Mutating a minibinder against an LprI family protein

The target is a lysozyme inhibitor LprI family protein from Paucibacter sp. TC2R-5, possibly a single domain of it. Its site is mostly helical, with hydrophobic patches among polar and charged side chains.

Target sequence: MKSLLAFGVALQISSAYAQGVEPMPCMDAANTIEKNLCLGREVEALDKVISAQVSRIAAVLRGRDADEPVVRLAPAFASSQAKWQQFRDAECSFRSLSFGSGTGATAEFAFCKMEHGRLRLSHLQGFRYQ

Starting binder, 82 residues: MARRKLSLPEAQLELYLLLNKYLDAVAENGDTEPSPELLRSIEEVAESIEDDEERRRFEKQVEEAAEYLRENPEFMRRYARR

Backbone model:
């Protein structure tokens, strides 16, 4: 009886720690080439999901701008998204430089893009456009 | 229209994005001959690398990846079943 209660508390603590650290995908690949192919897939898949959400938001904002043309929400959103992408690429270039001639620099660039992309997607999915 | 310069890690990720497109085409139609468009795209990535030593390392990585794909037909079959 006491061990079941301690077991439940330990699981809750483990769950809280897991929420703070995302697993690194593709770590089970057979070699660096297969890992980098896998990471390219993950980056492309995430970028497609982000692009789809951006397109949906932009369409809604164009409709709202048609009702209130002076506000110009759709252009402002497009500018915000473009600047986010520029920031992500610059930040990830900076982070990957710390690997210099190391074999992990490509993977670090990809992980960095995915970290920023997941956060951006979360913000875009929480966007209130009504 | 200035071409954006790429760091070596960024260029290497672009290579793997292009190789994934190549592998998708092979899985779809069975043709293992790289298209002229693929080869030109890889050349454009290499041209975006400003530093000569980094560009040579990128070109070596292209060669190593091409050799891996040629020598590992089992991988090509795994990829097709994904």
């Amino acid at each position: 009886m006491k061990s079941l209660l301690a077991f439940g508390v330990a699981l809750q603590i483990s769950s809280a720690y897991a929420q703070g650290v995302e697993p690194m995908p593709c770590m089970d690949a057979a070699n660096t080439i297969e890992k980098n192919l896998c990471l390219g897939r993950e980056v492309e898949a995430l970028d497609k999901v982000i692009s789809a959400q951006v397109s949906r938001i932009a369409a809604v904002l164009r409709g709202r701008d048609a009702d209130e043309p002076v506000v110009r929400l759709a252009p402002a959103f497009a500018s915000s998204q473009a600047k986010w992408q520029q920031f992500r690429d610059a930040e990830c270039s900076f982070r990957s430089l710390s690997f210099g001639s190391g074999t992990g620099a490509t993977a670090e660039f990809a992980f960095c893009k995915m970290e920023h992309g997941r956060l951006r997607l979360s913000h875009l999915q929480g966007f209130r456009y009504q | 229209m200035a071409r954006r310069k790429l760091s070596l890690p960024e260029a290497q990720l672009e290579l793997y994005l292009l190789l994934n497109k190549y592998l998708d085409a092979v899985a779809e139609n069975g043709d293992t001959e790289p298209s002229p468009e693929l080869l030109r795209s890889i050349e454009e990535v290499a041209e975006s690398i400003e530093d000569d030593e980094e560009r040579r390392r990128f070109e070596k990585q292209v060669e190593e990846a091409a050799e891996y794909l040629r020598e590992n037909p089992e991988f090509m079959r795994r990829y097709a079943r994904r």

The binder lays helix 1 across the site, supported by helices 3 and 4. All structures and binding changes here are computed, and none has been checked by experiment. Each candidate is compared with the reference, the best design so far. Mutations are always in the binder, and target residues are labelled as such.

1. R4Q/N20M/Y68F. Loop residue R4 grazes target D89, N20 in helix 1 hydrogen-bonds to target R41 and the L37 backbone, and Y68 in helix 3 bonds to target N31 and E34. The result is a large predicted loss. No reliable pose emerges, though removing the N20 amide and Y68 hydroxyl plausibly costs their bonds.

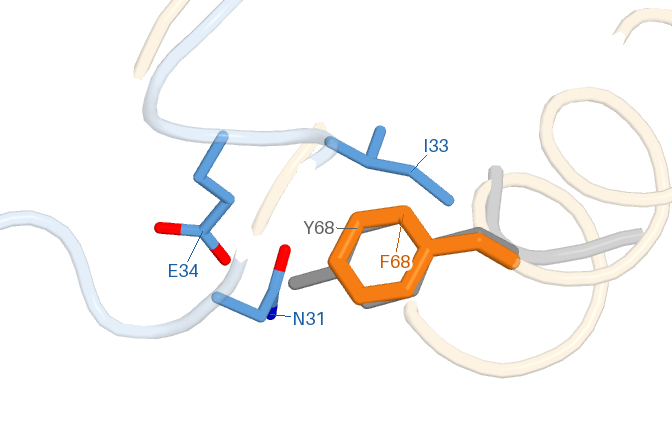
Y68F, laid onto the earlier pose, near target N31, I33 and E34, with the old side chain gray, the new orange and target residues blue. Throughout, dashed lines are the polar contacts of just the one model drawn; the text counts only contacts that most of the models share.

2. S7D/L17M/R82Q. Loop residue S7 brushes target S93, L17 in helix 1 lies against target G40, and terminal R82 sits near the like-charged target R41. The modelled interaction gets stronger, and this becomes the reference. In a shifted pose, D7 meets target L97, M17 and L13 reach target V43, and M17 adds target E44, while E10 loses its bond to target S93. Wider packing and relief of the repulsion at position 82 may both help.

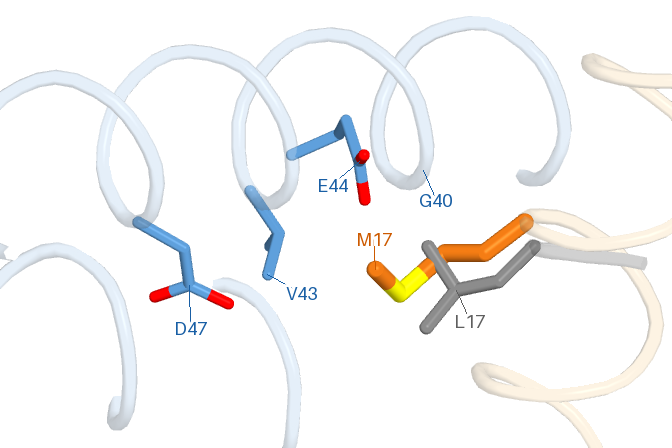
L17M beside target G40, V43 and E44.

3. L13I/L23A. In helix 1, L13 nestles among target V43, F109 and A110, and L23 covers target L37. The calculation strongly disfavors the pair. I13 trades target V43 for T106, and A23 leaves target L37. Altered branching and a shorter side chain probably both loosen the hydrophobic fit.

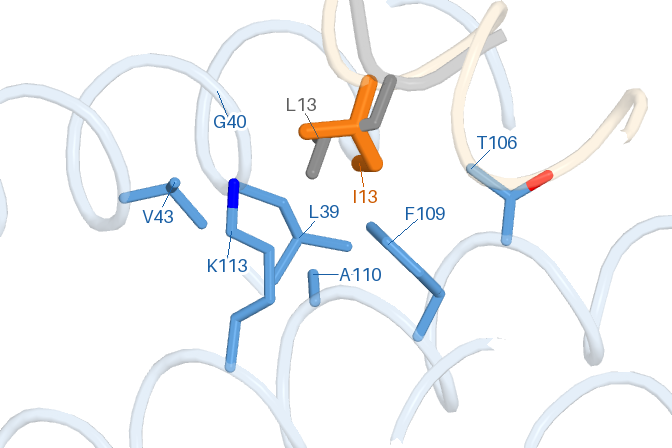
L13I among target V43, T106, F109 and A110.

4. R4H/E10V. R4 now forms a salt bridge with target D89, while E10 in helix 1 lies near that same acid and against target F109. A predicted loss follows. V10 keeps its contact, but H4 has no stable partner. Losing the bridge may outweigh both the removed repulsion and new bonds from Y79 to the target L37 and C38 backbone.

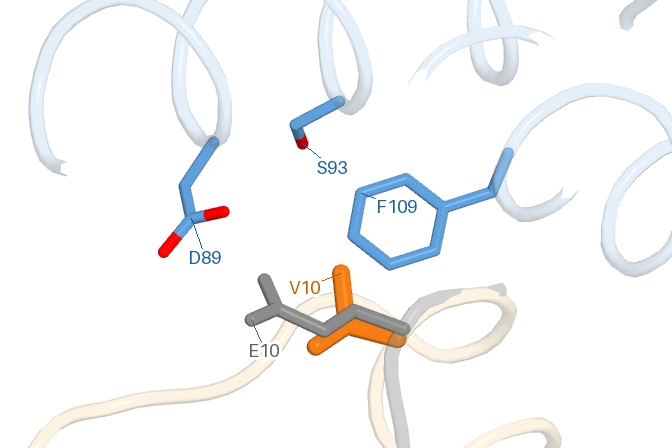
E10V near target D89, S93 and F109.

5. E10R/Y16E/F75Y. E10 adjoins target D89 and F109, Y16 in helix 1 spans target I33, N36 and L37, and F75 in helix 4 rests on target E34 and L37. The modelled interaction gets much weaker. The pose moves, R10 takes over the bridge to target D89 from R4, and Y75 keeps the same neighbors. E16 loses target I33, suggesting that a carboxylate poorly replaces a ring on this hydrophobic patch.

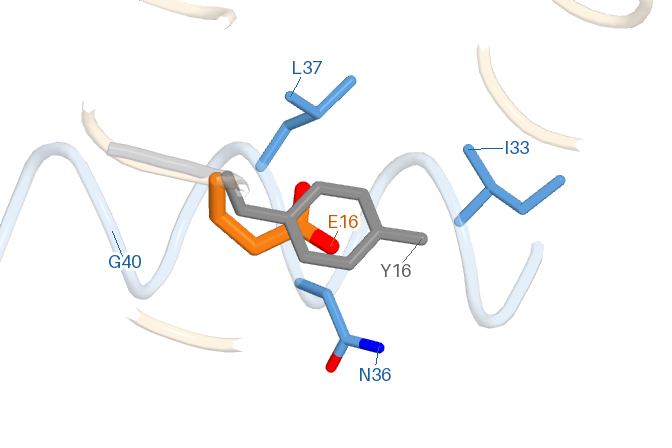
Y16E near target I33, N36 and L37, with the old binder laid onto the new pose.

6. Q12E/Y16F/N20D. Along helix 1, Q12 hydrogen-bonds to target T106, Y16 covers target I33, N36 and L37, and N20 bonds to the target L37 backbone. This brings a large predicted loss. E12 and F16 keep their partners, while D20 bridges to target R41 but releases L37. Aspartate cannot donate a hydrogen bond as asparagine does, which may matter more than the added charge pair.

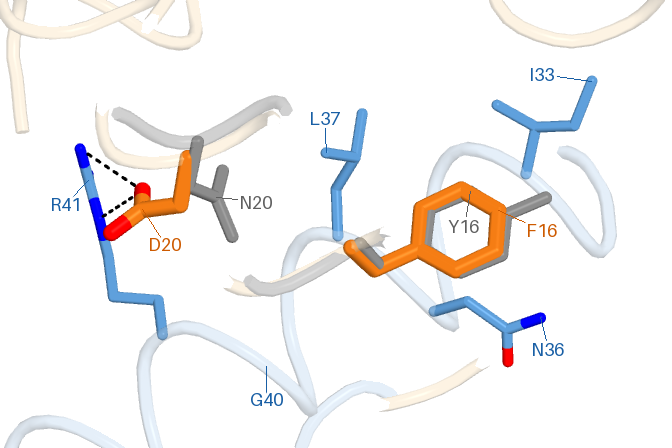
Y16F/N20D beside target I33, N36, L37 and R41.

7. D7N/L19K/K21R. D7 touches target L97, while L19 and K21 in helix 1 only skim target L37 and E44, respectively. The set is disfavored by the calculation. Yet N7 adds hydrogen bonds to target S93 and S96, R21 bridges to target E44, and K19 stays peripheral. These contacts do not explain the loss.

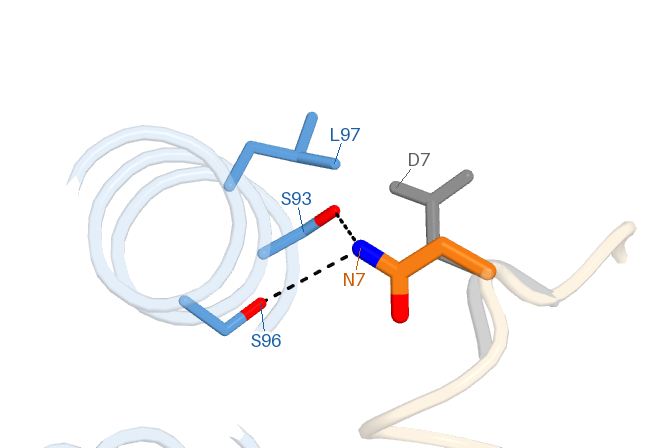
D7N near target S93, S96 and L97.

8. D7Y/P9Q. D7 lies by target L97, and P9 in helix 1 sits against target S96 and A105. Predicted binding is essentially unchanged, so the reference stays. Y7 keeps its neighbor, and Q9 bonds to target S96 and reaches T106 and F109. Such gains may be offset as R4 loses its bridge and L13 leaves target V43.

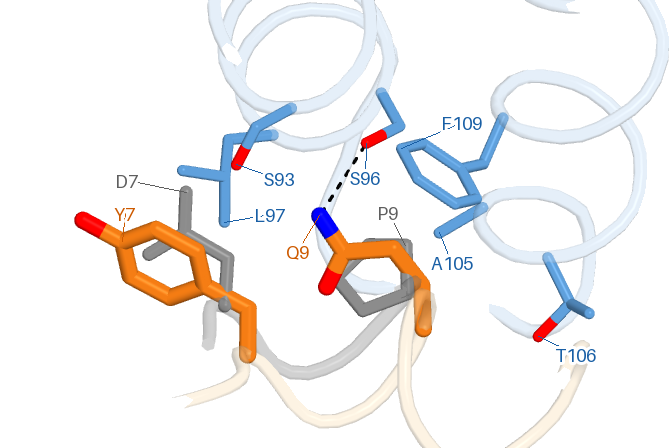
P9Q/D7Y near target S96, L97, A105, T106 and F109.

9. E10L/Y68E. E10 neighbors target D89 and F109, and Y68 bonds to target N31 and E34 while covering I33. The modelled interaction weakens sharply. L10 retains target F109, but E68 keeps only target I33, and the R4 bridge disappears. An acid is probably a poor substitute for a hydrogen-bonding ring beside the acidic target E34.

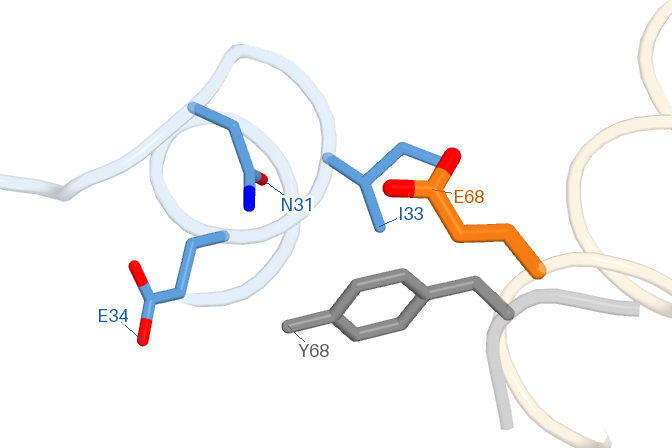
Y68E facing target N31, I33 and E34.

10. Y16L/N20F/K21R. Y16 and N20 both contact target L37, the latter through a backbone hydrogen bond, and K21 grazes target E44. The predicted loss is large. The complex cannot be placed reliably, so we can only suspect the missing ring at 16 and the nonpolar bulk at 20.

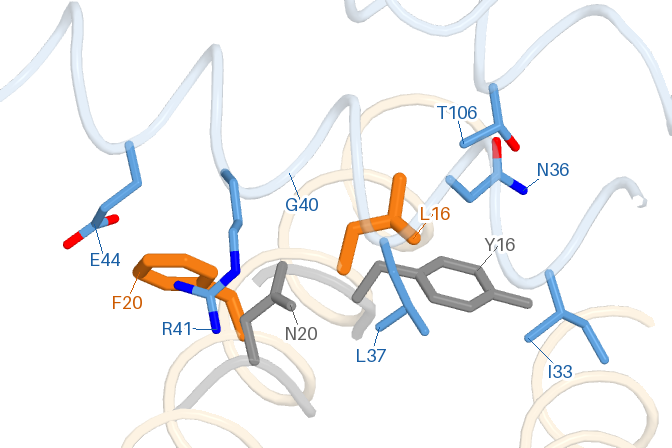
N20F/Y16L, laid onto the earlier pose, near target I33, N36, L37 and R41.

11. E10D/L13P/R78V. E10 and L13 share target F109, L13 also meets target V43 and A110, and R78 in helix 4 bridges to target E34. The calculation heavily disfavors this candidate. It yields no trustworthy pose. Proline lacks the backbone NH that a helix needs, so P13 may distort the main binding helix.

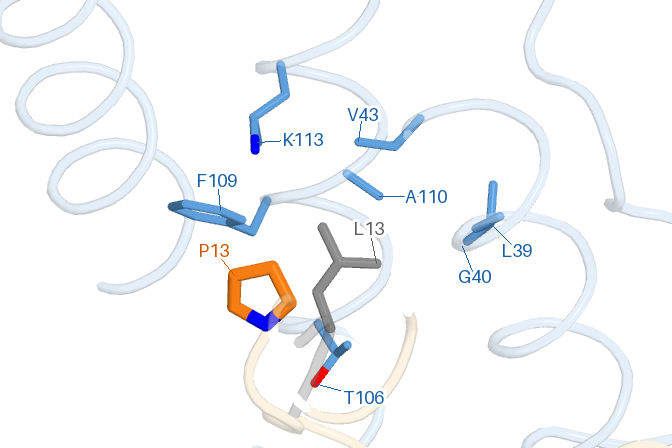
L13P, laid onto the earlier pose, near target V43, F109 and A110.

12. L13Q/L19Y/Q61Y. L13 occupies the patch at target V43, F109 and A110, L19 skims target L37, and Q61 in helix 3 brushes target I33. Modelled binding gets far weaker. Q13 bonds to target K113 but gives up A110, Y19 stays marginal, Y61 meets target T103, and the R4 bridge is lost. A polar amide likely suits this patch less well than leucine.

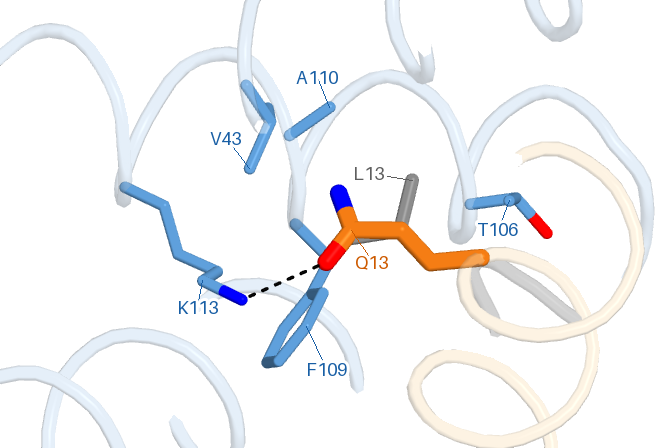
L13Q near target V43, F109, A110 and K113, with the old binder laid onto the new pose.

13. P9Y/Q12L/N20Y. P9 touches target S96 and A105, Q12 bonds to target T106, and N20 bonds to the target L37 backbone. A large loss is predicted. Y9 turns toward target S101 and T106, L12 cannot keep the hydrogen bond, and Y20 leaves target L37. D24 and Y79 also lose their polar links to target R41, perhaps crowded out by Y20.

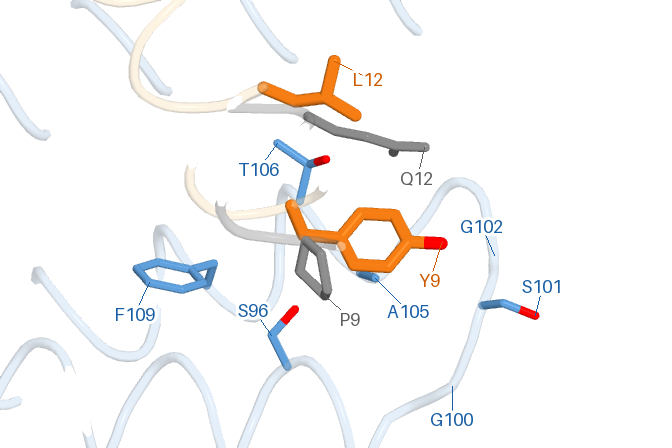
P9Y/Q12L near target S96, S101, A105 and T106.

14. L23I/T32P. L23 rests against target L37, while loop residue T32 has no lasting target contact. The pair gives a predicted gain and becomes the reference. I23 keeps target L37, P32 stays off the interface, and R78 loses its bridge. Y79 now touches target L37 and bonds to the L37 and C38 backbone, but it also did so in candidate 4, so that alone is insufficient. Proline may stiffen the loop, though neither mutation is tested separately.

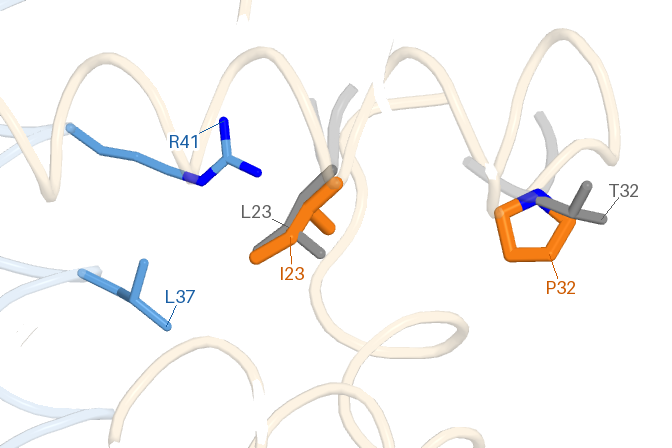
L23I/T32P, with target L37 and R41.

15. Q61T/A65S. Both helix 3 residues lie just within reach of target I33. The calculation finds little difference, and the reference is retained. T61 has no persistent contact and S65 remains marginal, suggesting that these edge positions contribute little.

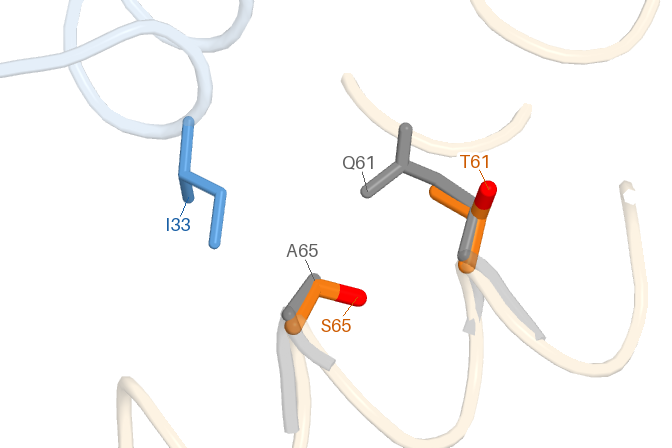
A65S/Q61T beside target I33.

16. Q12N/A65S. Q12 touches and hydrogen-bonds to target T106, and A65 grazes target I33. The modelled interaction holds about level, leaving the reference in place. N12 preserves both interactions and S65 stays peripheral, so the shorter amide appears adequate.

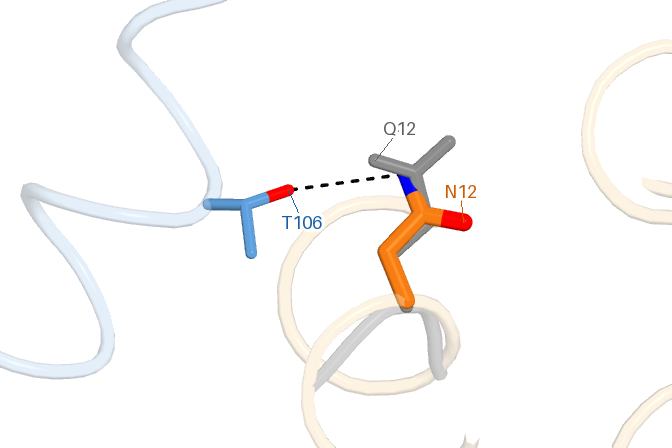
Q12N next to target T106.

17. N20L/L69W/F75W. N20 bonds to the target L37 backbone, L69 in helix 3 skims that residue, and F75 covers target E34 and L37. The outcome is a large predicted loss. L20 fits against target L37, G40 and R41 without the hydrogen bond, W69 finds no steady partner, and W75 leaves target E34. The missing bond and the bulky tryptophans could each contribute.

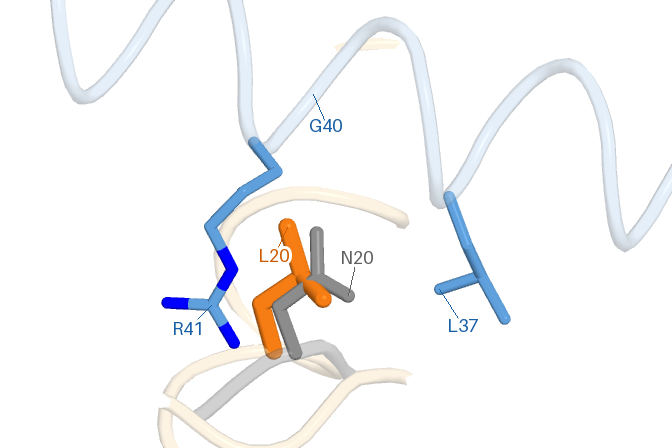
N20L among target L37, G40 and R41.

The best design is candidate 14, which carries S7D/L17M/L23I/T32P/R82Q. It is favored over the start by the calculation, and its interface is confidently modelled.

Final binder: MARRKLDLPEAQLELYMLLNKYIDAVAENGDPEPSPELLRSIEEVAESIEDDEERRRFEKQVEEAAEYLRENPEFMRRYARQ

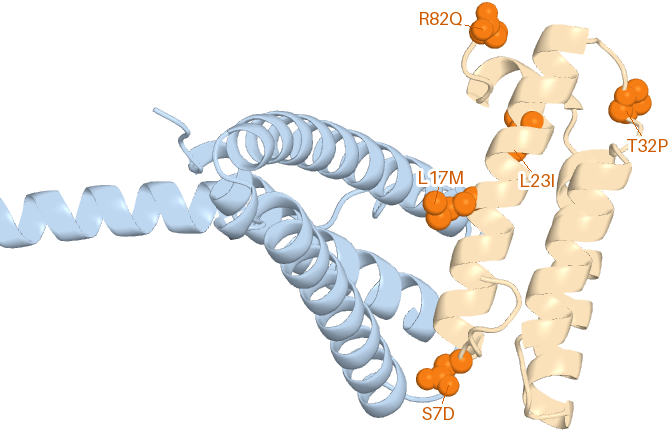
The final complex, with the target pale blue, the binder pale orange and side chains that differ from the start as orange spheres.

The predictions favor a binder whose first helix combines hydrophobic packing with well-placed hydrogen bonds, although combined mutations make each preference an inference. They favor leucine at 13 against target V43, F109 and A110, tyrosine at 16 over target I33, N36 and L37, methionine at 17 by target G40, and a branched aliphatic residue at 23 on target L37. Asparagine at 20 bonds to the target L37 backbone, and every candidate replacing it shows a large predicted loss. Either amide serves at 12, opposite target T106.

Around this core, the favored design keeps Y68 bonded to target N31 and E34, F75 and Y79 around target L37, and salt bridges from R4, K21 and D24 to target D89, E44 and R41, respectively. The predictions argue against proline or a polar residue at 13, acids at 16 or 68, and trading the hydrogen bonds of 20 or 68 for extra packing or charge.